Nanobody substitutions against a YCII-related domain-containing protein

Target sequence: MKYLALIYAAPGAGPDYGTPEFGPYMDGYRKATETYQRDGVMLAGEALQDTATATTVRVRNGKTETMDGPFAETKEQLGGFYMFECANLDDAIKYAAMIPTAEHGSVEVRPIMEIE

Starting nanobody (VHH): EVQLVESGGRLVRTGGSLRLSCAASGRTSSVHGSGWFRQAPGKEREVVAAINVVDGGTWHADFVKGRFTISRDNAKNTVYLQMNSLKPEDTAVYYCAAIVSRFGIIMLFYWGQGTQVTVSS

Co-folded model of the target and the binder:
């Protein structure tokens, strides 16, 4: 089954290059991604640019409307995703919990609808 | 896609110096950081140093502080690792990584092929 792991954090919430926590944080991401590759569970992953680069589009009464910024203005912002293919939700949660950002932000795991 | 080519690995004597280079090409505009990792035989790959390619901020592992220095030539899209006071324990394959990250949210790694550093007694 396929799962999307949506990664959210407040801007600037994670460790910075100037802090002693940065090495372990980066090494945590290395360990996670090596595990995903070893287990063959990662189908995709992408990092998004800052929400300042976002554009929200909608259509009302046949008219296209555009607004600068993300759809929702939230404290924790979507910054990227992984896509997992694994046996069940419990496995997907296990892989998502390895993401270091889960310790100061949030990872939303959502099953992808299978279409036959 | 980002391509990375490491160079400069060779055999050196204990106490010697070496400079590694990592040339980046391809879609480098999304790269926020670069780093050096190493892997000795039978060990996990470990982070050695990292640099923010935007503001130049650096981080070095405690086991290399005072001996290794990461730096960048922005004009050449090249990251260096200056390695001084080399020890036999520094023997490893050294890997360059390009880091695509929005800080604090996600890191994606692109890896080079590695360059062998051997430090003899």
């Amino acid at each position: 089954m396929k799962y999307l792991a949506l990664i959210y954090a407040a801007p600037g919430a994670g460790p910075d290059y100037g802090t002693p926590e940065f090495g372990p944080y980066m090494d945590g991401y290395r360990k996670a991604t090596e595990t995903y590759q070893r287990d063959g569970v990662m189908l995709a992953g992408e990092a998004l640019q800052d929400t300042a680069t976002a554009t929200t589009v909608r259509v009302r009464n046949g008219k296209t409307e555009t607004m600068d910024g993300p759809f929702a203005e939230t404290k924790e912002q979507l910054g990227g995703f992984y896509m997992f293919e694994c046996a069940n939700l419990d496995d997907a949660i296990k892989y998502a919990a390895m993401i270091p950002t889960a310790e100061h932000g949030s990872v939303e795991v959502r099953p992808i609808m299978e279409i036959e | 896609e980002v391509q990375l080519v490491e160079s400069g690995g060779r055999l050196v004597r204990t106490g010697g110096s070496l400079r590694l280079s990592c040339a980046a090409s391809g879609r480098t505009s999304s790269v926020h950081g670069s780093g050096w990792f190493r892997q000795a035989p039978g060990k996990e790959r470990e982070v050695v140093a990292a640099i923010n390619v935007v503001d130049g901020g650096t981080w070095h592992a405690d086991f290399v502080k005072g001996r290794f220095t990461i730096s960048r030539d922005n004009a050449k899209n090249t990251v260096y690792l200056q390695m001084n006071s080399l020890k036999p324990e520094d023997t490893a394959v050294y890997y360059c990584a390009a880091i695509v990250s929005r800080f604090g949210i996600i890191m994606l790694f692109y890896w080079g092929q590695g360059t062998q550093v051997t430090v003899s007694s």

Residues are numbered sequentially along each chain, not by an antibody scheme. Everything said here about structure and binding comes from computed models, with nothing measured.

The site on this YCII-related protein combines a helical face, including Phe22, Met26, Tyr29 and Arg30, with strands carrying Ile7, Ala47 and Tyr82, and loops carrying Tyr17 and Asp50. The binder's CDR3 lays hydrophobic side chains across helix and strands, while its framework meets the helix and CDR2 reaches both the helix and Tyr17. Each variant is compared with the parent, the best design so far, and a substitution is carried forward only if it improves on that parent.

With F103Y included, the binder is predicted to track the parent closely. In CDR3, Phe103 only grazes target Gly12, Gly14, Asp16 and Tyr17. Tyrosine settles against Tyr17, but binder Arg102 stops packing on target Asp50, and the exchange brings no evident gain.

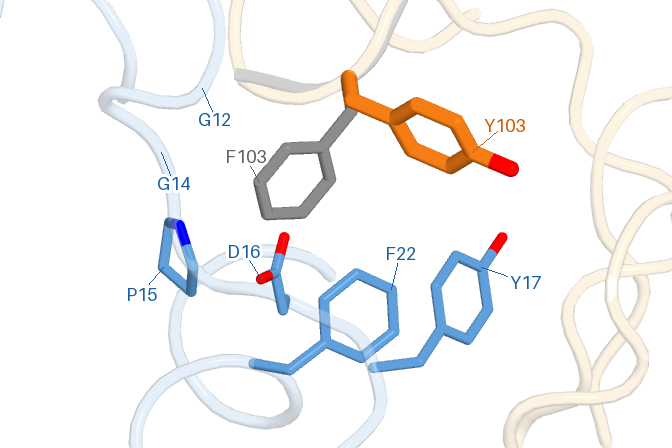
F103Y near target Gly12, Asp16 and Tyr17, with the old side chain gray, the new one orange and target residues blue. In every panel, a dashed line is a polar contact in that particular model; the discussion ignores those that don't recur across predictions.

Variant I106F has a predicted affinity similar to the parent's. Ile106 of CDR3 rests on target strand residues Ile7, Ala47, Gly80 and Tyr82. Phenylalanine keeps these contacts and adds Glu46, so the surface appears to accept a larger hydrophobic group without rewarding it.

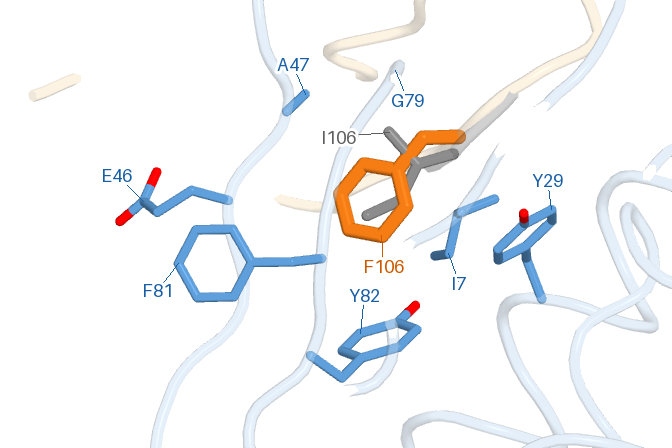
I106F among target Ile7, Glu46, Ala47 and Tyr82.

After I51M, computed affinity holds. Isoleucine and methionine at this CDR2 position both merely brush target Tyr17, probably too lightly for their difference to matter, and a new contact between binder Phe103 and target Asp50 brings no advantage.

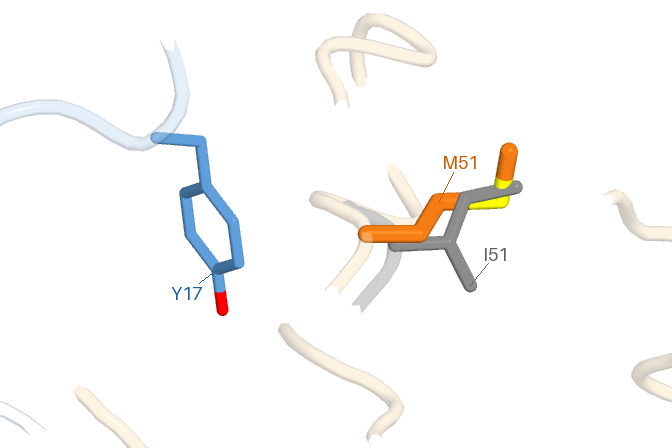
I51M beside target Tyr17.

As long as W59Q is included, the binder is expected to underperform the parent. Trp59 of CDR2 lies against target Phe22 and Gly23, where glycine leaves room for a broad ring to approach the helix. Losing that ring is a plausible cause, but the variant cannot be placed reliably, so the glutamine's contacts are unknown.

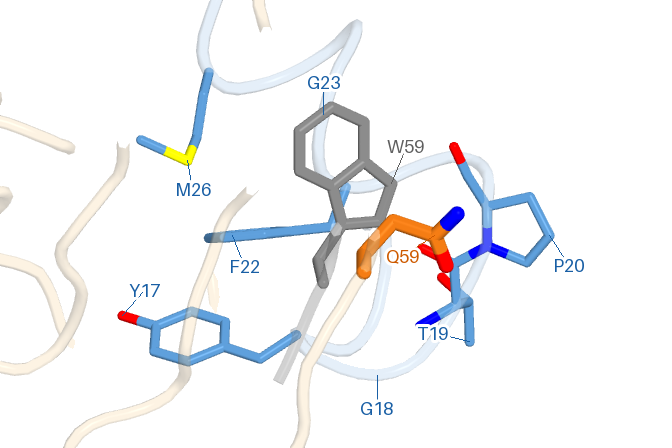
W59Q near target Phe22, Gly23 and Met26.

For variant F103D, predicted affinity is higher than the parent's, and it becomes the new parent. The loosely engaged CDR3 ring gives way to an aspartate close to target Asp50, a pairing of like charges that would normally be unfavorable. Elsewhere, binder Arg102 gains a hydrogen bond to the backbone of target Leu78, while the backbone of binder Gly104 loses one to target His104. Shedding a bulky ring may let the loop sit better, though the contacts do not clearly explain the gain.

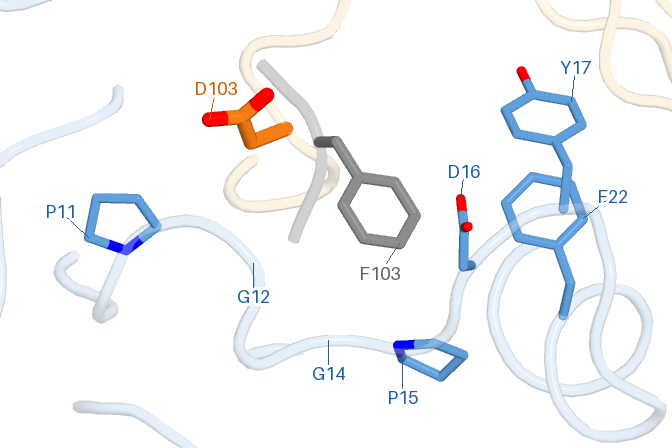
F103D near target Pro11, Gly12 and Tyr17.

Following N52D, modelled affinity stays about level. Asparagine and aspartate have nearly the same shape, and both lean on target Tyr17 from CDR2. The added charge, accompanied by a new contact from binder Ala50 to target Phe22, has little net effect.

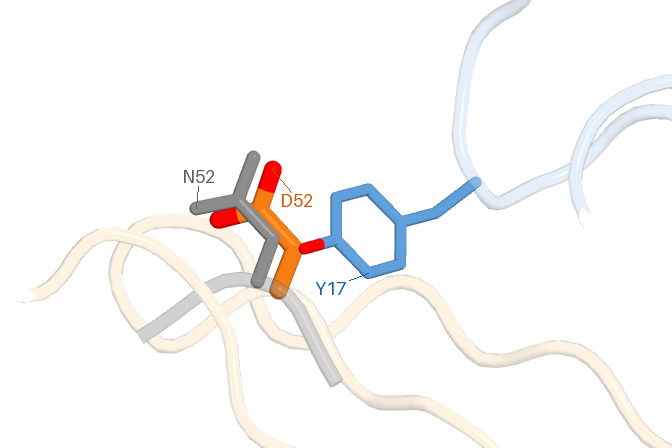
N52D beside target Tyr17.

With N52M in place, the binder is expected to keep pace with the parent. Methionine also lies against target Tyr17, suggesting that this contact does not need a polar side chain. A salt bridge appears between framework Glu44 and target Arg30 without improving the outcome.

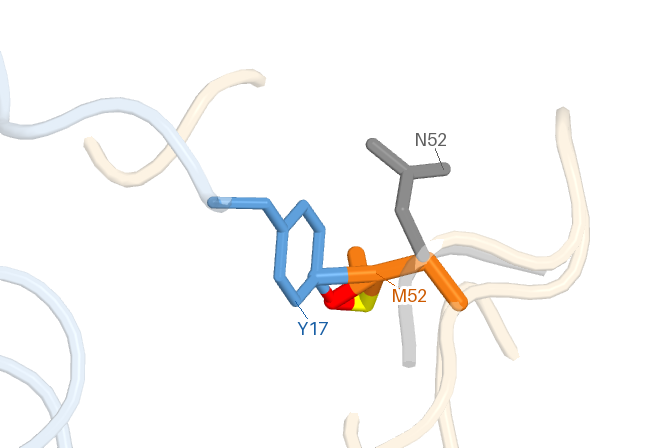
N52M beside target Tyr17.

Variant W59P shows far lower predicted affinity than the parent. Here the parent's Trp59 covers target Phe22 and Gly23 and donates a hydrogen bond to the Thr19 backbone, whereas proline makes no lasting contact. Binder Ala50 trades target Tyr17 for Phe22, and binder Ile105 loses target Ile7. Beyond removing the ring, proline may distort its own strand and shift how the nanobody sits.

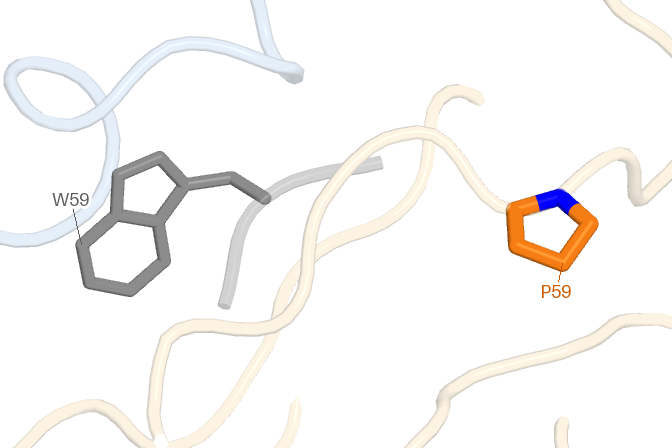
W59P, with the parent superimposed on the variant's pose.

After R102K, computed affinity is essentially unchanged. Arg102 of CDR3 forms a salt bridge with target Asp50, hydrogen bonds to Gln77 and the Leu78 backbone, and touches Gly79. Lysine simply rests against Asp50. The arginine network seems worth less than it looks, perhaps because water competes for the same polar groups.

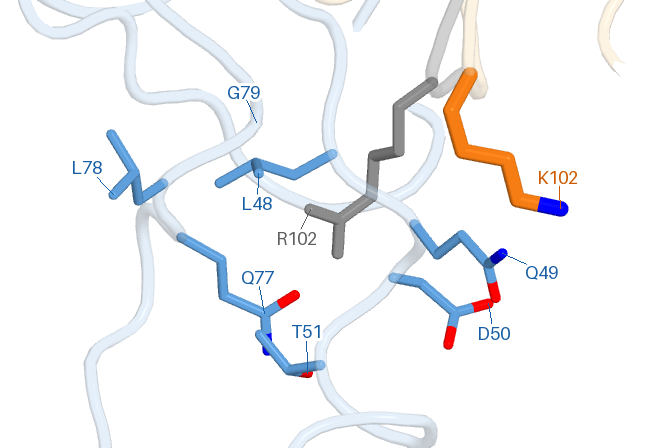
R102K near target Asp50, Gln77 and Leu78.

Carrying I105L, the binder is predicted to match the parent. Ile105 of CDR3 contacts target Ile7, Ala9 and Gly79, and its backbone hydrogen bonds to Tyr29 and Thr101. Leucine gives up Ile7, and binder Arg102 loses its bond to target Gln77. The remaining packing and both backbone bonds persist, which may be why the isomer is tolerated.

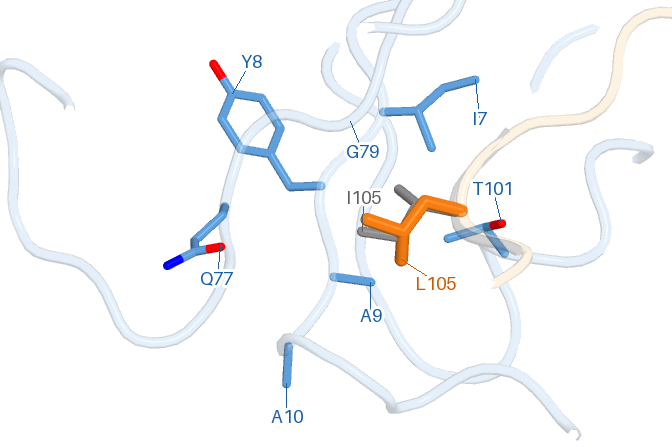
I105L among target Ile7, Ala9, Gly79 and Thr101.

Variant V100G is close to the parent in modelled affinity. Neither residue at this CDR3 position does more than skim target Ala47. Binder Ile99 leaves target Met26 and binder Arg102 loses its hydrogen bonds to target Gln77 and Leu78, while binder Glu44 pairs with target Arg30. These shifts are apparently minor or offsetting.

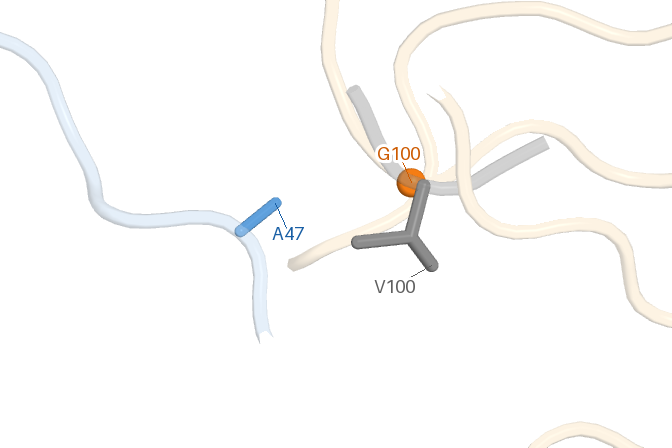
V100G beside target Ala47.

Following R102G, predicted affinity holds. Glycine abandons the arginine's salt bridge and hydrogen bonds and makes only glancing contact with target Ala47 and Leu48. Binder Gly104 loses its bond to target Thr101, while binder Glu44, Ala50 and Asp103 pick up target Arg30, Phe22 and Pro11, respectively. A positive charge at position 102 looks dispensable.

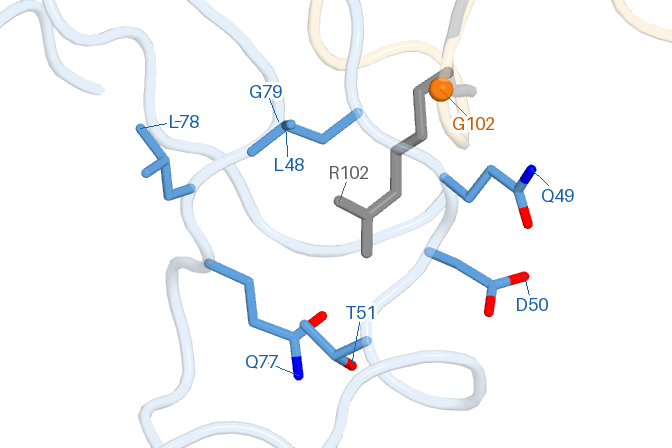
R102G near target Leu48, Asp50 and Gln77.

With L108Q included, the binder is expected to perform much like the parent. Leu108 of CDR3 lies across target Gly45, Glu46 and Tyr82, whereas glutamine only just reaches the first two. Hydrogen bonds from binder Arg102 to target Gln77 and from the binder Met107 backbone to target Tyr82 also disappear. This part of the hydrophobic stretch seems to contribute little.

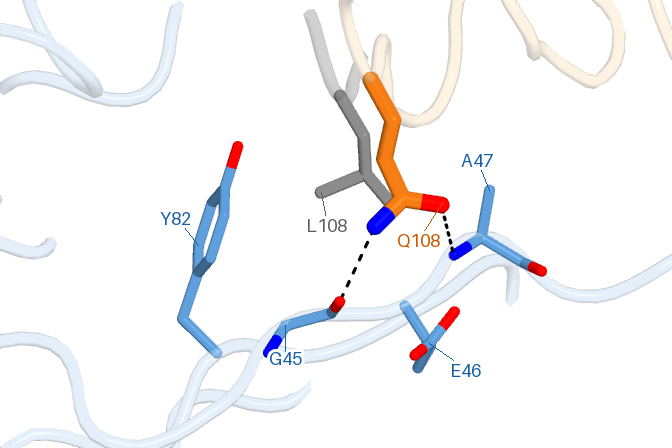
L108Q near target Gly45, Glu46 and Tyr82.

For variant A50R, computed affinity is lower than the parent's. The small Ala50 of CDR2 fits against target Tyr17 and Met26. Arginine contacts Tyr17 and Phe22, and binder Trp59 loses its hold on target Phe22 and Gly23. The long side chain probably crowds out the tryptophan, consistent with the cost of replacing Trp59 directly.

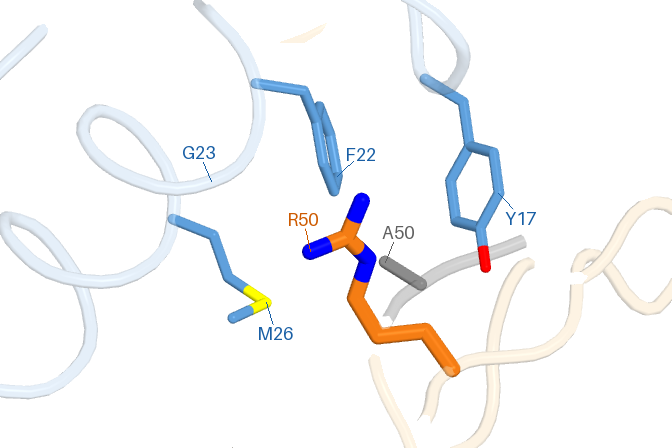
A50R among target Tyr17, Phe22, Gly23 and Met26.

As a result of R102P, predicted affinity increases, and the substitution joins F103D in the parent. Proline exchanges the arginine's polar network for packing against target Ala47, Leu48 and Gln49. Binder Asp103 gains a backbone-to-backbone hydrogen bond with target Gly12 and contact with Asp50, and binder Ile105 reaches target Tyr8. In return, binder Ile99, Gly104 and Ile106 lose target Met26, Thr101 and Phe81, respectively. Since lysine and glycine are both neutral in outcome here, the benefit likely comes from proline's compact ring or its stiffening of the loop, rather than from removing arginine.

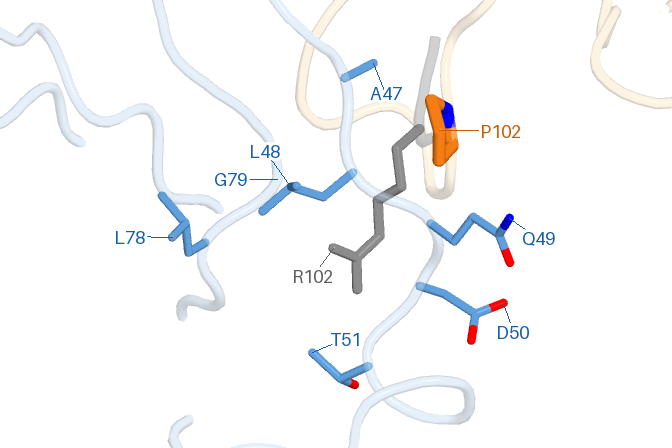
R102P near target Ala47, Leu48, Gln49 and Asp50.

With D103G added, the binder is predicted to stay level with the parent. Glycine keeps the backbone bond to target Gly12 but sheds both the packing on Pro11 and Asp50 and the nearby like charge. Binder Ile105 takes up target Pro11, and binder Pro102 loses target Gln49. This suggests that the earlier gain at position 103 owes more to removing the ring than to adding a carboxylate.

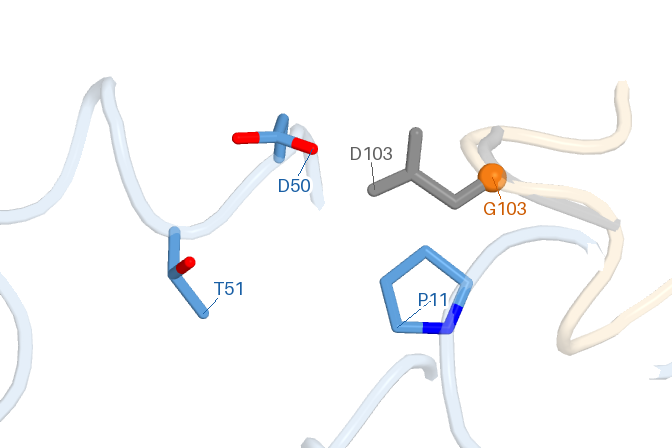
D103G near target Pro11, Asp50 and Thr51.

Variant N52V falls below the parent in modelled affinity. Valine still touches target Tyr17, but neighboring binder Ala50 no longer does. A new salt bridge from binder Arg45 to target Glu34 and contact from binder Ile106 to target Phe81 do not compensate. Aspartate and methionine are tolerated here, albeit in an earlier parent, so valine's branching next to the backbone may be the problem.

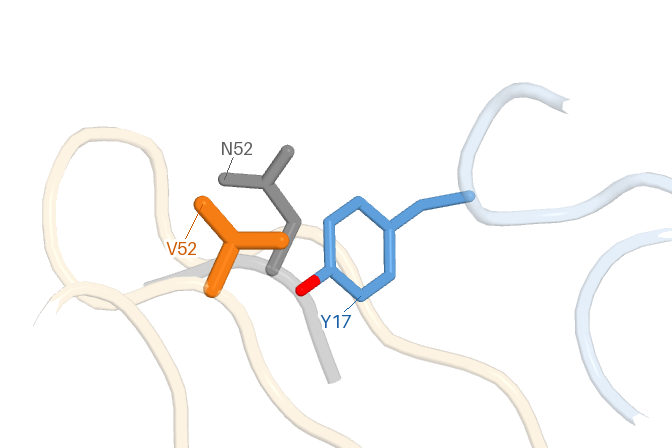
N52V beside target Tyr17.

As a result of I106Q, predicted affinity decreases. Glutamine retains target Ile7, Ala47 and Gly80 and adds a hydrogen bond to the Phe81 backbone, but loses Tyr82. Binder Ile105 also leaves target Gln77, while binder Ile99 regains target Met26. Given that phenylalanine is accepted here, the new bond probably fails to repay the cost of placing an amide on a largely nonpolar patch.

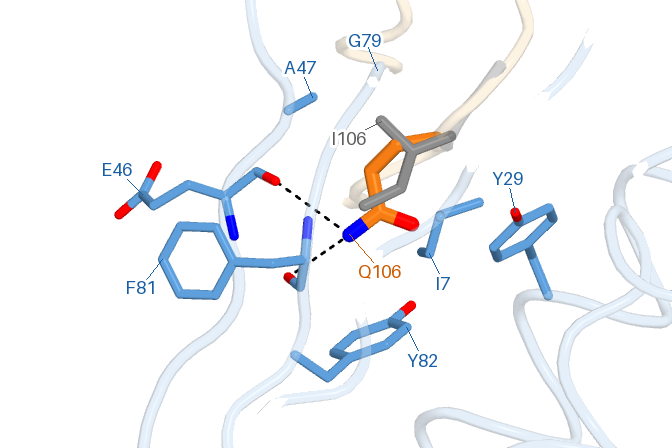
I106Q among target Ile7, Ala47, Phe81 and Tyr82.

The best design overall carries F103D and R102P. It is predicted to bind far better than the starting nanobody, and its interface is modelled with confidence.

Final sequence: EVQLVESGGRLVRTGGSLRLSCAASGRTSSVHGSGWFRQAPGKEREVVAAINVVDGGTWHADFVKGRFTISRDNAKNTVYLQMNSLKPEDTAVYYCAAIVSPDGIIMLFYWGQGTQVTVSS

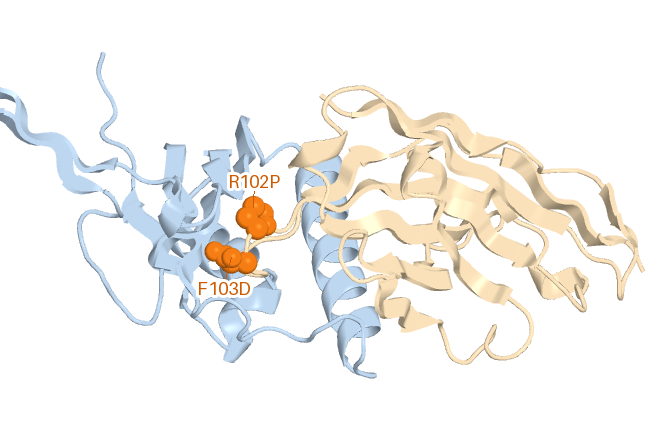
The final complex, with the target pale blue, the binder pale orange and the side chains of binder Pro102 and Asp103 as orange spheres.

The predictions favor a binder whose CDR3 spans helix and strands with hydrophobic side chains. Position 106 prefers a nonpolar residue, isoleucine or phenylalanine, against target Ile7, Ala47 and Tyr82. Position 105 takes isoleucine or leucine, with its backbone bonded to target Tyr29 and Thr101. Just before this stretch, proline is favored at 102, against target Ala47 to Gln49, and a small residue such as aspartate or glycine at 103. Binder Phe37, Met107 and Phe109 cover the helix around target Met26, although no variant tests them, while binder positions 51, 100 and 108 tolerate the changes tried.

In CDR2, the models favor Trp59 over target Phe22 and Gly23, a small residue at 50 that leaves it room, and asparagine, aspartate or methionine at 52 against target Tyr17. They argue against glutamine or especially proline at 59, a long side chain at 50, valine at 52, an aromatic ring at 103 and a polar group at 106. Across these variants, preserving nonpolar packing is a better guide to predicted affinity than adding salt bridges.